# Side-chain replacements in a minibinder for a bacterial addiction module antitoxin

The target, an addiction module antitoxin from bacteria: MTYQVEFTKKAFKQLGKLSKDLQQKIKTKVQELADNPRHSGVVKLENSDDRYRIRIGDYRVLYEIEDDLLIVSVIRVGHRRDVYRNE

The starting binder, 66 residues long: SEEEAYRREERTLSFTIAWDLLDRFRAAGVSFDDVEAELDAIFEEYYGENGPERAEARLRRLLRRQ

Here is the predicted structure of the unmutated complex.
């Protein structure tokens, strides 16, 4: 059973501003979430109900999981300094 | 309100279409900032009367004109 991966407007804009090489690395890692959005490399964020993150170098991808719909929604993409801000 | 801001962020683009668009922007030499205003309108259309398929088709037609 495979999750559908999608991007919020904010996450897509953040992704679009990154280099080609970083976009490709993120693509590979985000594709893995379709098969297992809770694999061992994932960290669940403490102060949210269903927010998780994966790491690509100094960059982070934050996402939410909706199990009833089989959706992984990427909500933020950015450098570790910036990605956890409430904005 | 915070609820409204969150709902706007939940408006989404599928993985396949997102990467197709990024590849097309790069191939055309189009700056992401140049098309960003159109993305806002398309996301609003996505949650309006036109639905996801129309929003994504509009993006694809816009890119073909460049």
């Amino acid at each position: 059973m495979t999750y559908q991966v999608e991007f919020t407007k904010k996450a897509f804009k953040q992704l679009g501003k990154l280099s080609k090489d970083l976009q490709q690395k993120i693509k590979t890692k985000v594709q893995e979430l379709a098969d297992n959005p809770r694999h061992s490399g994932v960290v669940k964020l403490e102060n949210s109900d269903d927010r998780y993150r994966i790491r690509i170098g100094d960059y982070r991808v934050l996402y939410e999981i909706e199990d009833d719909l089989l959706i992984v929604s990427v909500i933020r993409v950015g450098h570790r300094r910036d990605v956890y801000r409430n904005e | 309100s915070e609820e409204e801001a969150y709902r706007r962020e939940e408006r989404t683009l599928s993985f396949t279409i997102a990467w197709d668009l990024l590849d097309r922007f790069r191939a055309a030499g189009v700056s992401f900032d140049d098309v960003e205003a159109e993305l806002d309108a398309i996301f609003e259309e996505y949650y309006g009367e036109n639905g996801p398929e129309r929003a994504e088709a509009r993006l694809r037609r816009l890119l073909r004109r460049q």

The site combines a target strand, carrying Val5, Glu6 and Phe7, with a helical surface where Phe12 and Leu15 lie among lysines. Binder Leu13 and Phe15 form backbone hydrogen bonds with the strand. The binder's second helix covers the hydrophobic residues, and its third brings acidic side chains to target Lys9 and Lys13.

All structures and outcomes here come from computed models and comparisons between them, not from measurements. Each mutant is compared with the parent sequence, the best design up to that point.

## Glu9 to Gln

Problem: Binder Glu9, in the first helix, has no steady target contact. Is the Gln mutant predicted to bind worse than the parent sequence?

Solution: No, they are comparable, and Glu9 stays. Gln also finds no partner, which probably explains why the charge matters little.

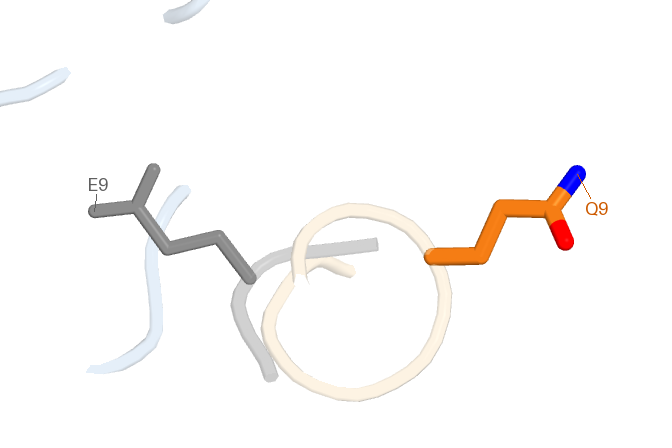
Glu9 to Gln, with the old binder overlaid on the new pose, the old side chain gray and the new orange; target residues, otherwise blue, are too distant to appear. Throughout, dashed lines are the polar contacts of just the one model drawn; only those that persist from model to model count as bonds in the text.

## Arg26 to Asn

Problem: Binder Arg26, in the second helix, touches target Lys20 and hydrogen-bonds to Gln23. In your opinion, does Asn push predicted affinity up or down?

Solution: Up, and Asn26 enters the parent sequence. It keeps both contacts, so the benefit may come from making them with a shorter, less flexible side chain that brings no positive charge near Lys20.

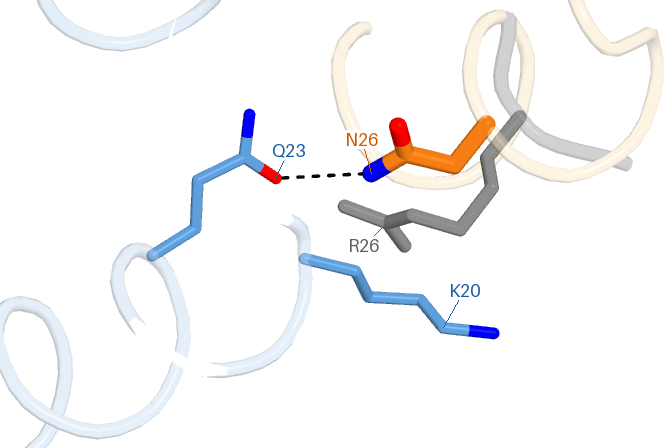
Arg26 to Asn, beside target Lys20 and Gln23.

## Trp19 to Phe

Problem: Binder Trp19, in the second helix, lies against target Leu15 and Lys27. What consequence does Phe have for modelled binding?

Solution: Essentially none, so the replacement is not adopted. The smaller ring keeps both contacts and reaches target Phe7 as binder Phe15 leaves it, perhaps an even exchange.

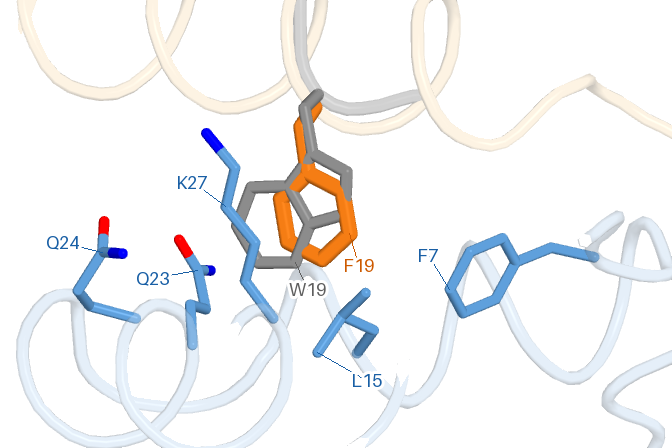
Trp19 to Phe, with target Phe7, Leu15 and Lys27.

## Leu13 to Ala and Asn26 to Gln

Problem: Binder loop residue Leu13 touches target Phe12 and pairs with the backbone of Phe7, while binder Asn26 meets Lys20 and Gln23. If Ala13 and Gln26 were the only differences, would predicted binding remain the same?

Solution: No, it falls sharply. Ala13 keeps the backbone bond but loses Phe12, and Gln26 keeps Lys20 but loses the hydrogen bond to Gln23. Either loss, or both, could be responsible.

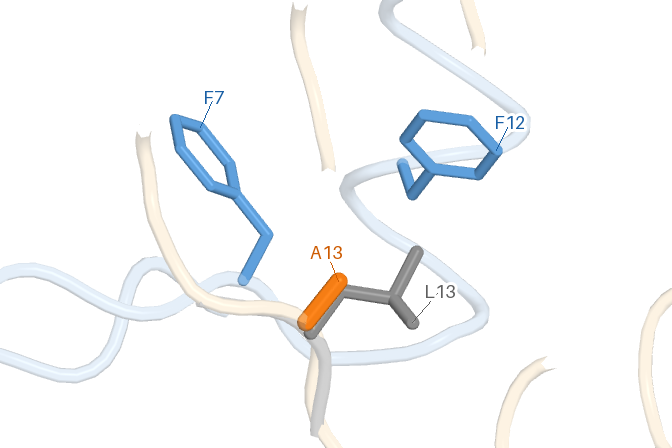
Leu13 to Ala, beside target Phe7 and Phe12.

## Phe15 to Tyr

Problem: Binder Phe15, in the second helix, sits among target Val5, Phe7, Lys27, Val30 and Gln31. Is the Tyr mutant expected to bind worse?

Solution: No, the two are about equal, and Phe15 stays. Tyr keeps those neighbours and the backbone bond to Val5, so its hydroxyl seems tolerated without adding anything.

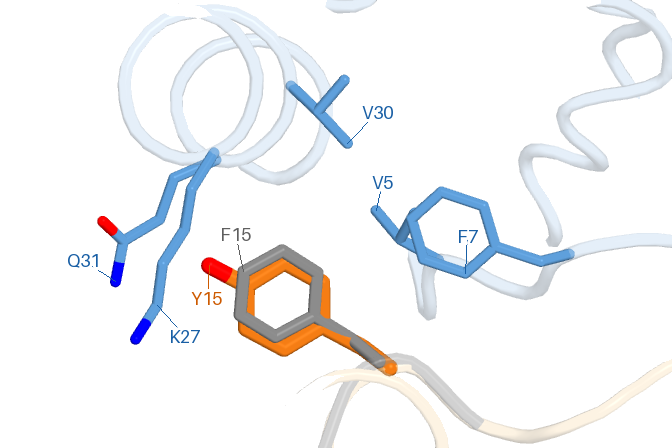
Phe15 to Tyr, among target Val5, Phe7, Lys27, Val30 and Gln31.

## Glu10 to Arg

Problem: Binder Glu10, in the first helix, lacks a lasting target contact. Would you say Arg moves computed affinity up or down?

Solution: Up, and Arg10 is carried forward. It forms a salt bridge with target Glu64, suggesting that positive charge suits this acidic area. Elsewhere, binder Tyr6 gains target Ile71, while binder Asn26 slips off Lys20.

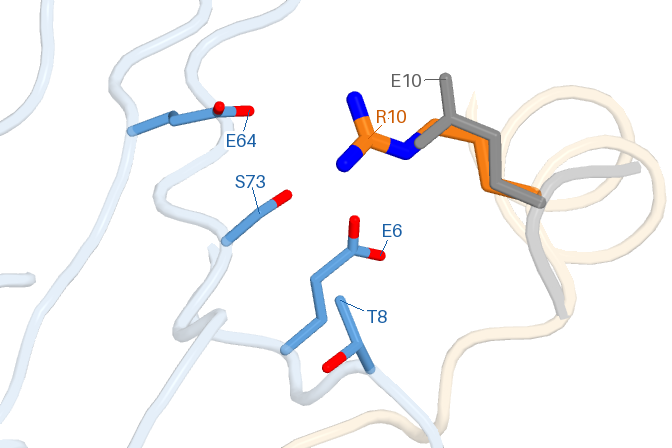
Glu10 to Arg, with target Glu6, Thr8, Glu64 and Ser73.

## Glu3 to Leu and Trp19 to Phe

Problem: Binder Glu3, in the first helix, only grazes target Gln4, Leu69 and Ile71, while binder Trp19 now touches Phe7, Leu15 and Lys27. What do Leu3 and Phe19 do to predicted binding?

Solution: It strengthens, and both join the parent sequence. Leu3 settles against target Gln4, Glu6 and Ile71, and Phe19 keeps the old ring's partners. Binder Tyr6 gains a hydrogen bond to target Ser73 and binder Arg7 leans on Glu6, although Arg10 loses its bridge. Nonpolar Leu may seat the first helix better, but its effect is not isolated.

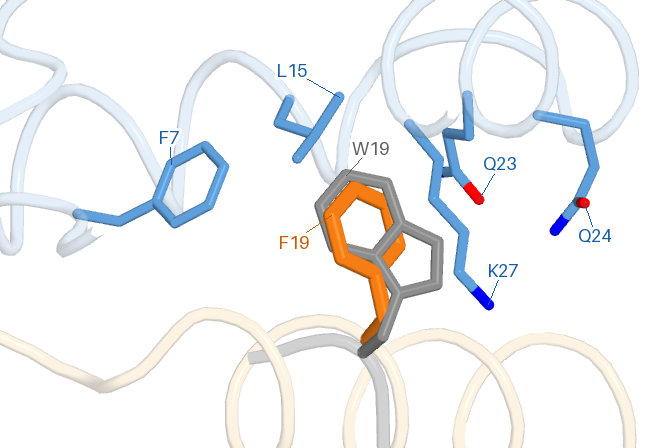
Trp19 to Phe, near target Phe7, Leu15 and Lys27.

## Thr12 to Arg

Problem: Binder loop residue Thr12 hydrogen-bonds to target Glu6 and lies along Glu6, Phe7 and Thr8. With Arg as the only difference, would modelled binding stay the same?

Solution: No, it decreases. Arg12 hydrogen-bonds to target Ser73 instead, while binder Tyr6 loses Ser73, Glu2 loses Leu69 and Leu3 loses Gln4. The long side chain may crowd the first helix.

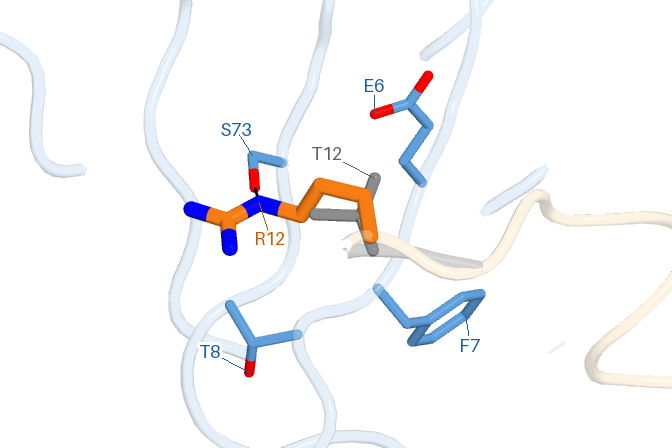
Thr12 to Arg, with target Glu6, Phe7, Thr8 and Ser73.

## Arg11 to Gly

Problem: Binder loop residue Arg11 only brushes target Lys9. Is the Gly mutant predicted to bind worse than the parent sequence?

Solution: Yes, far worse. Gly brushes Lys9 too, but salt bridges from binder Asp33 to target Lys17 and from binder Glu36 to Lys13 disappear. The local contact explains little; glycine may make the loop too flexible.

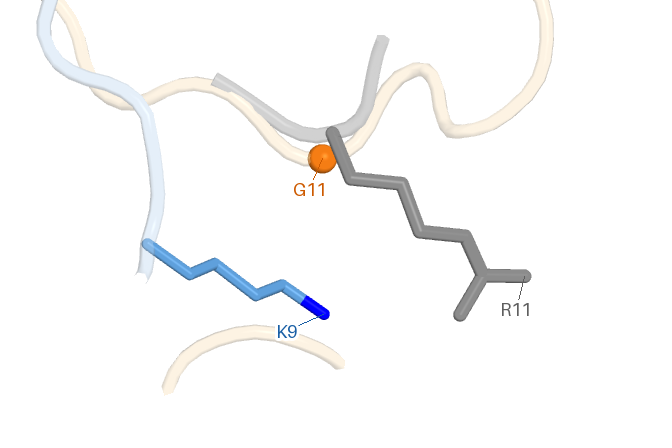
Arg11 to Gly, beside target Lys9.

## Thr12 to Arg and Tyr47 to Leu

Problem: Binder Thr12 hydrogen-bonds to target Glu6, whereas Tyr47, in the binder's third helix, has no steady target partner. Do you think Arg12 and Leu47 raise or lower predicted affinity?

Solution: They lower it. Leu47 makes no lasting contact, and Arg12 again takes target Ser73 from binder Tyr6. That disturbance could suffice, leaving the share of Leu47 unclear.

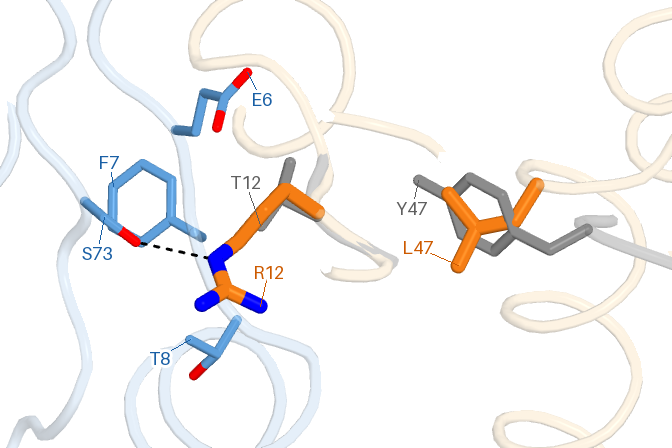
Thr12 to Arg and Tyr47 to Leu, with target Glu6, Phe7, Thr8 and Ser73.

## Thr12 to Arg and Glu44 to Asp

Problem: Binder Thr12 lies along the target strand, and third-helix Glu44 hardly reaches target Lys9. How do Arg12 and Asp44 affect computed binding?

Solution: It weakens. Asp44 forms a salt bridge with target Lys9 and Arg12 with Glu6, but binder Leu3 leaves Gln4 and Ile71. The new charge pairs apparently cannot repay the lost packing.

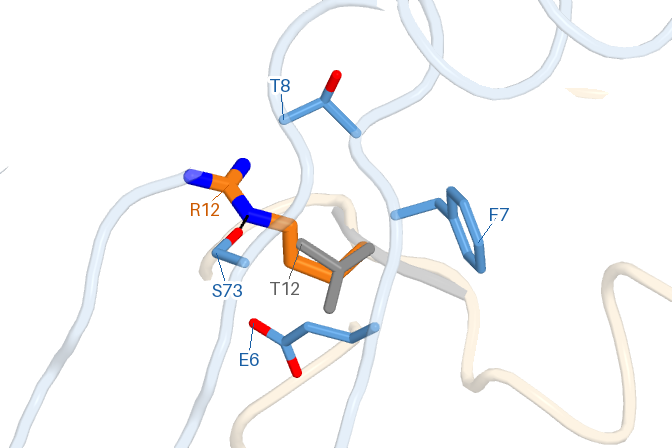
Thr12 to Arg, near target Glu6, Thr8 and Ser73.

## Arg7 to Glu

Problem: Binder Arg7, in the first helix, rests on target Glu6 and forms a salt bridge with it. If Glu took its place, would predicted binding hold steady?

Solution: No, it drops steeply. Glu7 has no stable target contact, and binder Leu3 and Tyr6 lose Gln4 and Ser73, respectively. The charge reversal probably turns attraction into repulsion.

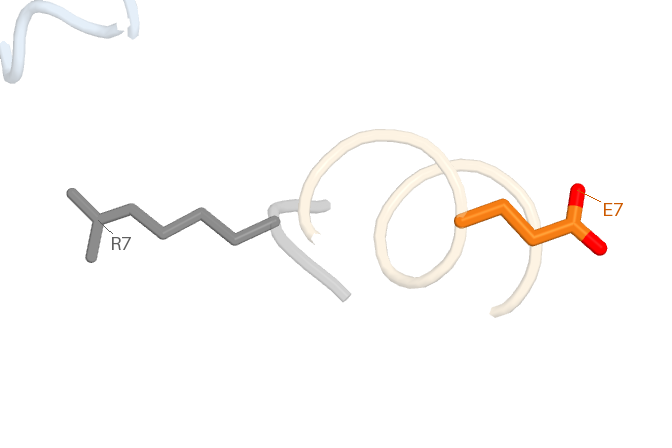
Arg7 to Glu, with the old binder overlaid on the new pose and no target residue near enough to draw.

## Thr12 to Arg and Ala18 to Val

Problem: Binder Thr12 bonds to target Glu6, and second-helix Ala18 touches target Phe7 and Phe12. Is the mutant with Arg12 and Val18 expected to bind worse?

Solution: Yes, worse. Val18 keeps both aromatic neighbours. Arg12 engages target Glu6 and Ser73, while binder Arg7 stops packing against the former and Tyr6 loses the latter, suggesting competition for partners.

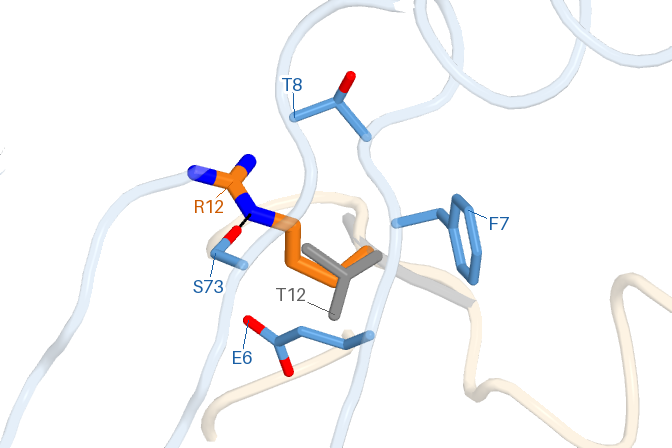
Thr12 to Arg, beside target Glu6, Thr8 and Ser73.

## Thr12 to Arg and Phe25 to Leu

Problem: Binder Thr12 contacts target Glu6, Phe7 and Thr8, while second-helix Phe25 has no regular target contact. In your view, do Arg12 and Leu25 send modelled affinity up or down?

Solution: Down. Leu25 stays off the interface, and Arg12 again appears to displace first-helix contacts. New links from binder Asp23 to target Gln24 and Lys27 do not make up the difference.

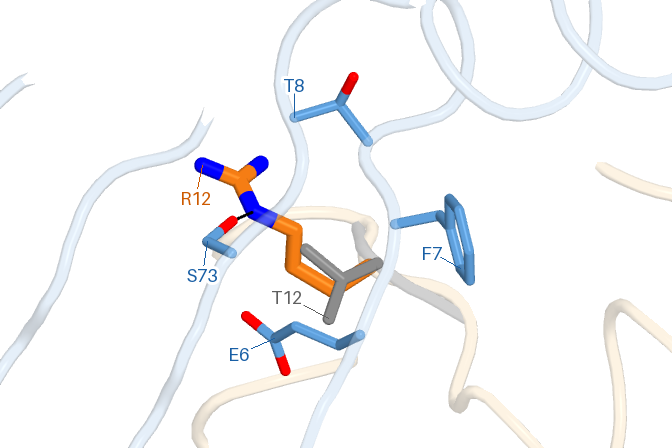
Thr12 to Arg, shown with target Glu6, Phe7 and Ser73.

## Leu39 to Met and Tyr47 to Leu

Problem: In the binder's third helix, Leu39 skims target Lys13 and Tyr47 has no steady target contact. What consequence do Met39 and Leu47 have for predicted binding?

Solution: It becomes much weaker. Met39 reaches target Phe12, but binder Tyr6 loses its bond to Ser73, and Arg7 its packing on Glu6. The replacements may alter how the binder's helices fit together, though this mutant cannot separate their effects.

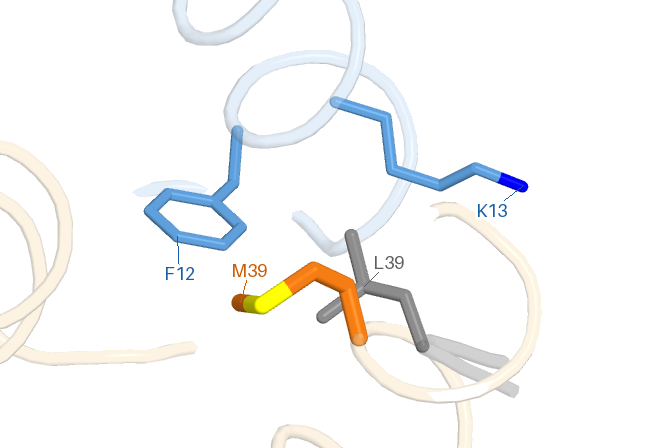
Leu39 to Met, with target Phe12 and Lys13.

## Ala18 to Val

Problem: Binder Ala18 nestles against target Phe7 and Phe12. If Val were the only difference, would computed binding remain the same?

Solution: Yes, roughly, and Ala18 stays. Val touches the same rings, so there seems to be room for its extra bulk but no reward.

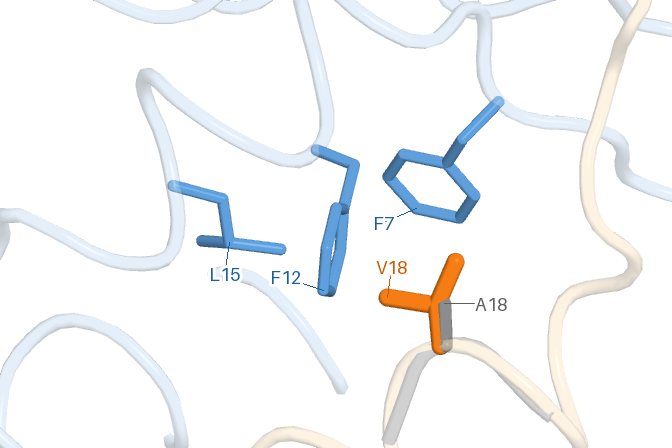
Ala18 to Val, among target Phe7, Phe12 and Leu15.

## Tyr47 to Leu

Problem: Binder Tyr47 has no persistent contact with the target. Is the mutant with only Leu47 predicted to bind worse?

Solution: Yes, worse. Leu47 also stays clear, so direct contacts do not explain it. Binder Leu3, Tyr6 and Leu22 lose target Gln4, Ser73 and Gln23, respectively, hinting that Tyr47 supports the binder's shape.

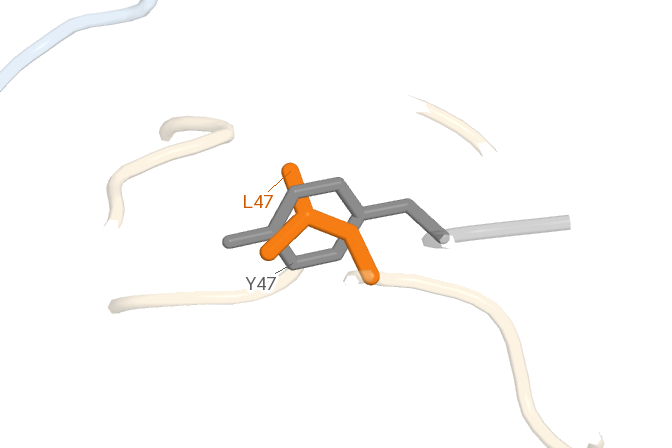
Tyr47 to Leu, with no target residue close enough to show.

## Thr12 to Arg and Leu39 to Met

Problem: Binder Thr12 hydrogen-bonds to target Glu6, and binder Leu39 just reaches Lys13. Would you expect Arg12 and Met39 to push predicted affinity up or down?

Solution: Down. Met39 has no steady target partner here. Arg12 engages target Glu6 and Ser73 while binder Glu2 and Leu3 lose packing, so the arginine may again be enough to explain the decline.

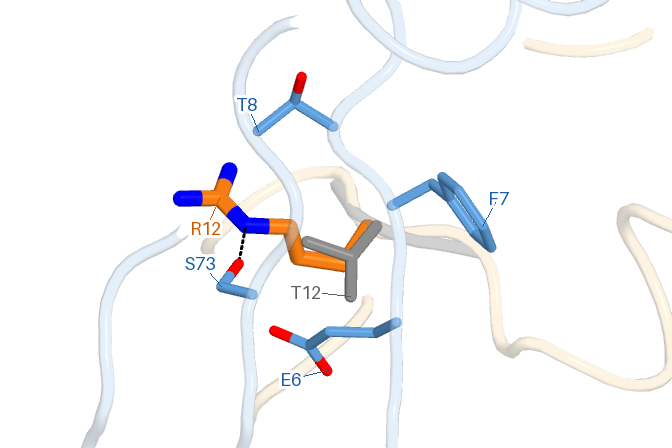
Thr12 to Arg, alongside target Glu6, Thr8 and Ser73.

## Tyr6 to Arg and Thr12 to Val

Problem: Binder Tyr6, in the first helix, touches target Ile71 and hydrogen-bonds to Ser73, while binder Thr12 bonds to Glu6. What do Arg6 and Val12 do to modelled binding?

Solution: It weakens, and the parent sequence stands. Arg6 finds no stable partner, and Val12 touches target Glu6 and Phe7 but lacks the hydroxyl for a hydrogen bond. Either replacement could be responsible.

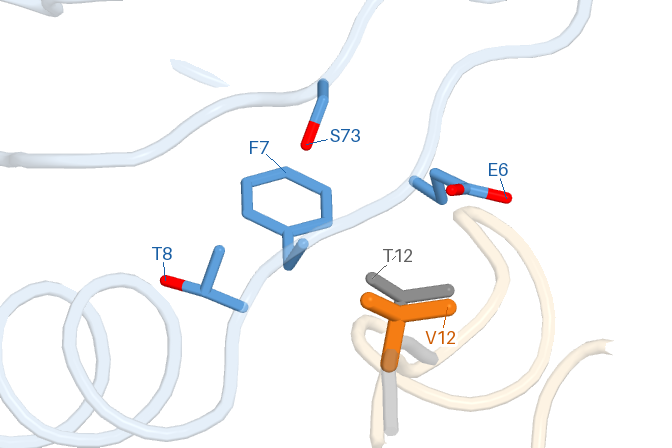
Thr12 to Val, with target Glu6, Phe7, Thr8 and Ser73.

## What this target wants from a binder

The best design carries Glu3 to Leu, Glu10 to Arg, Trp19 to Phe and Arg26 to Asn. It is predicted to bind far better than the start, with a confidently modelled interface.

Its sequence: SELEAYRRERRTLSFTIAFDLLDRFNAAGVSFDDVEAELDAIFEEYYGENGPERAEARLRRLLRRQ

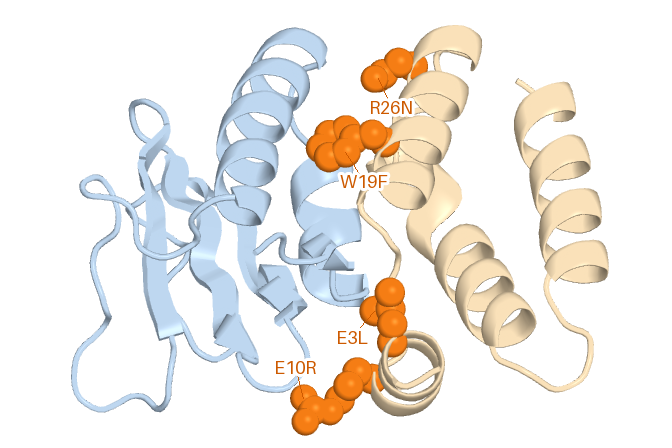
The final complex, with the target pale blue, the binder pale orange and side chains that differ from the start as orange spheres.

The predictions favor a hydrophobic centre, with binder Leu13, Phe15, Ala18, Phe19, Leu21 and Leu22 covering target Val5, Phe7, Phe12 and Leu15. Binder position 15 accepts Phe or Tyr, 18 accepts Ala or Val, and 19 accepts Trp or Phe. At the rim, the models prefer a short amide at 26 for target Gln23. Binder Phe32 and Phe43 add cover for Phe12, and acidic residues at 33, 36 and 40 pair with target lysines.

Along the target's strands, the predictions favor a binder with nonpolar Leu3, aromatic Tyr6, positive Arg7 and Arg10, and small, hydroxyl-bearing Thr12. They disfavor Glu at 7, Gly at 11, Arg at 12 and Leu at 47, as well as Ala13 combined with Gln26. A new salt bridge need not improve predicted binding if nearby packing suffers, and residues with little target contact can still matter.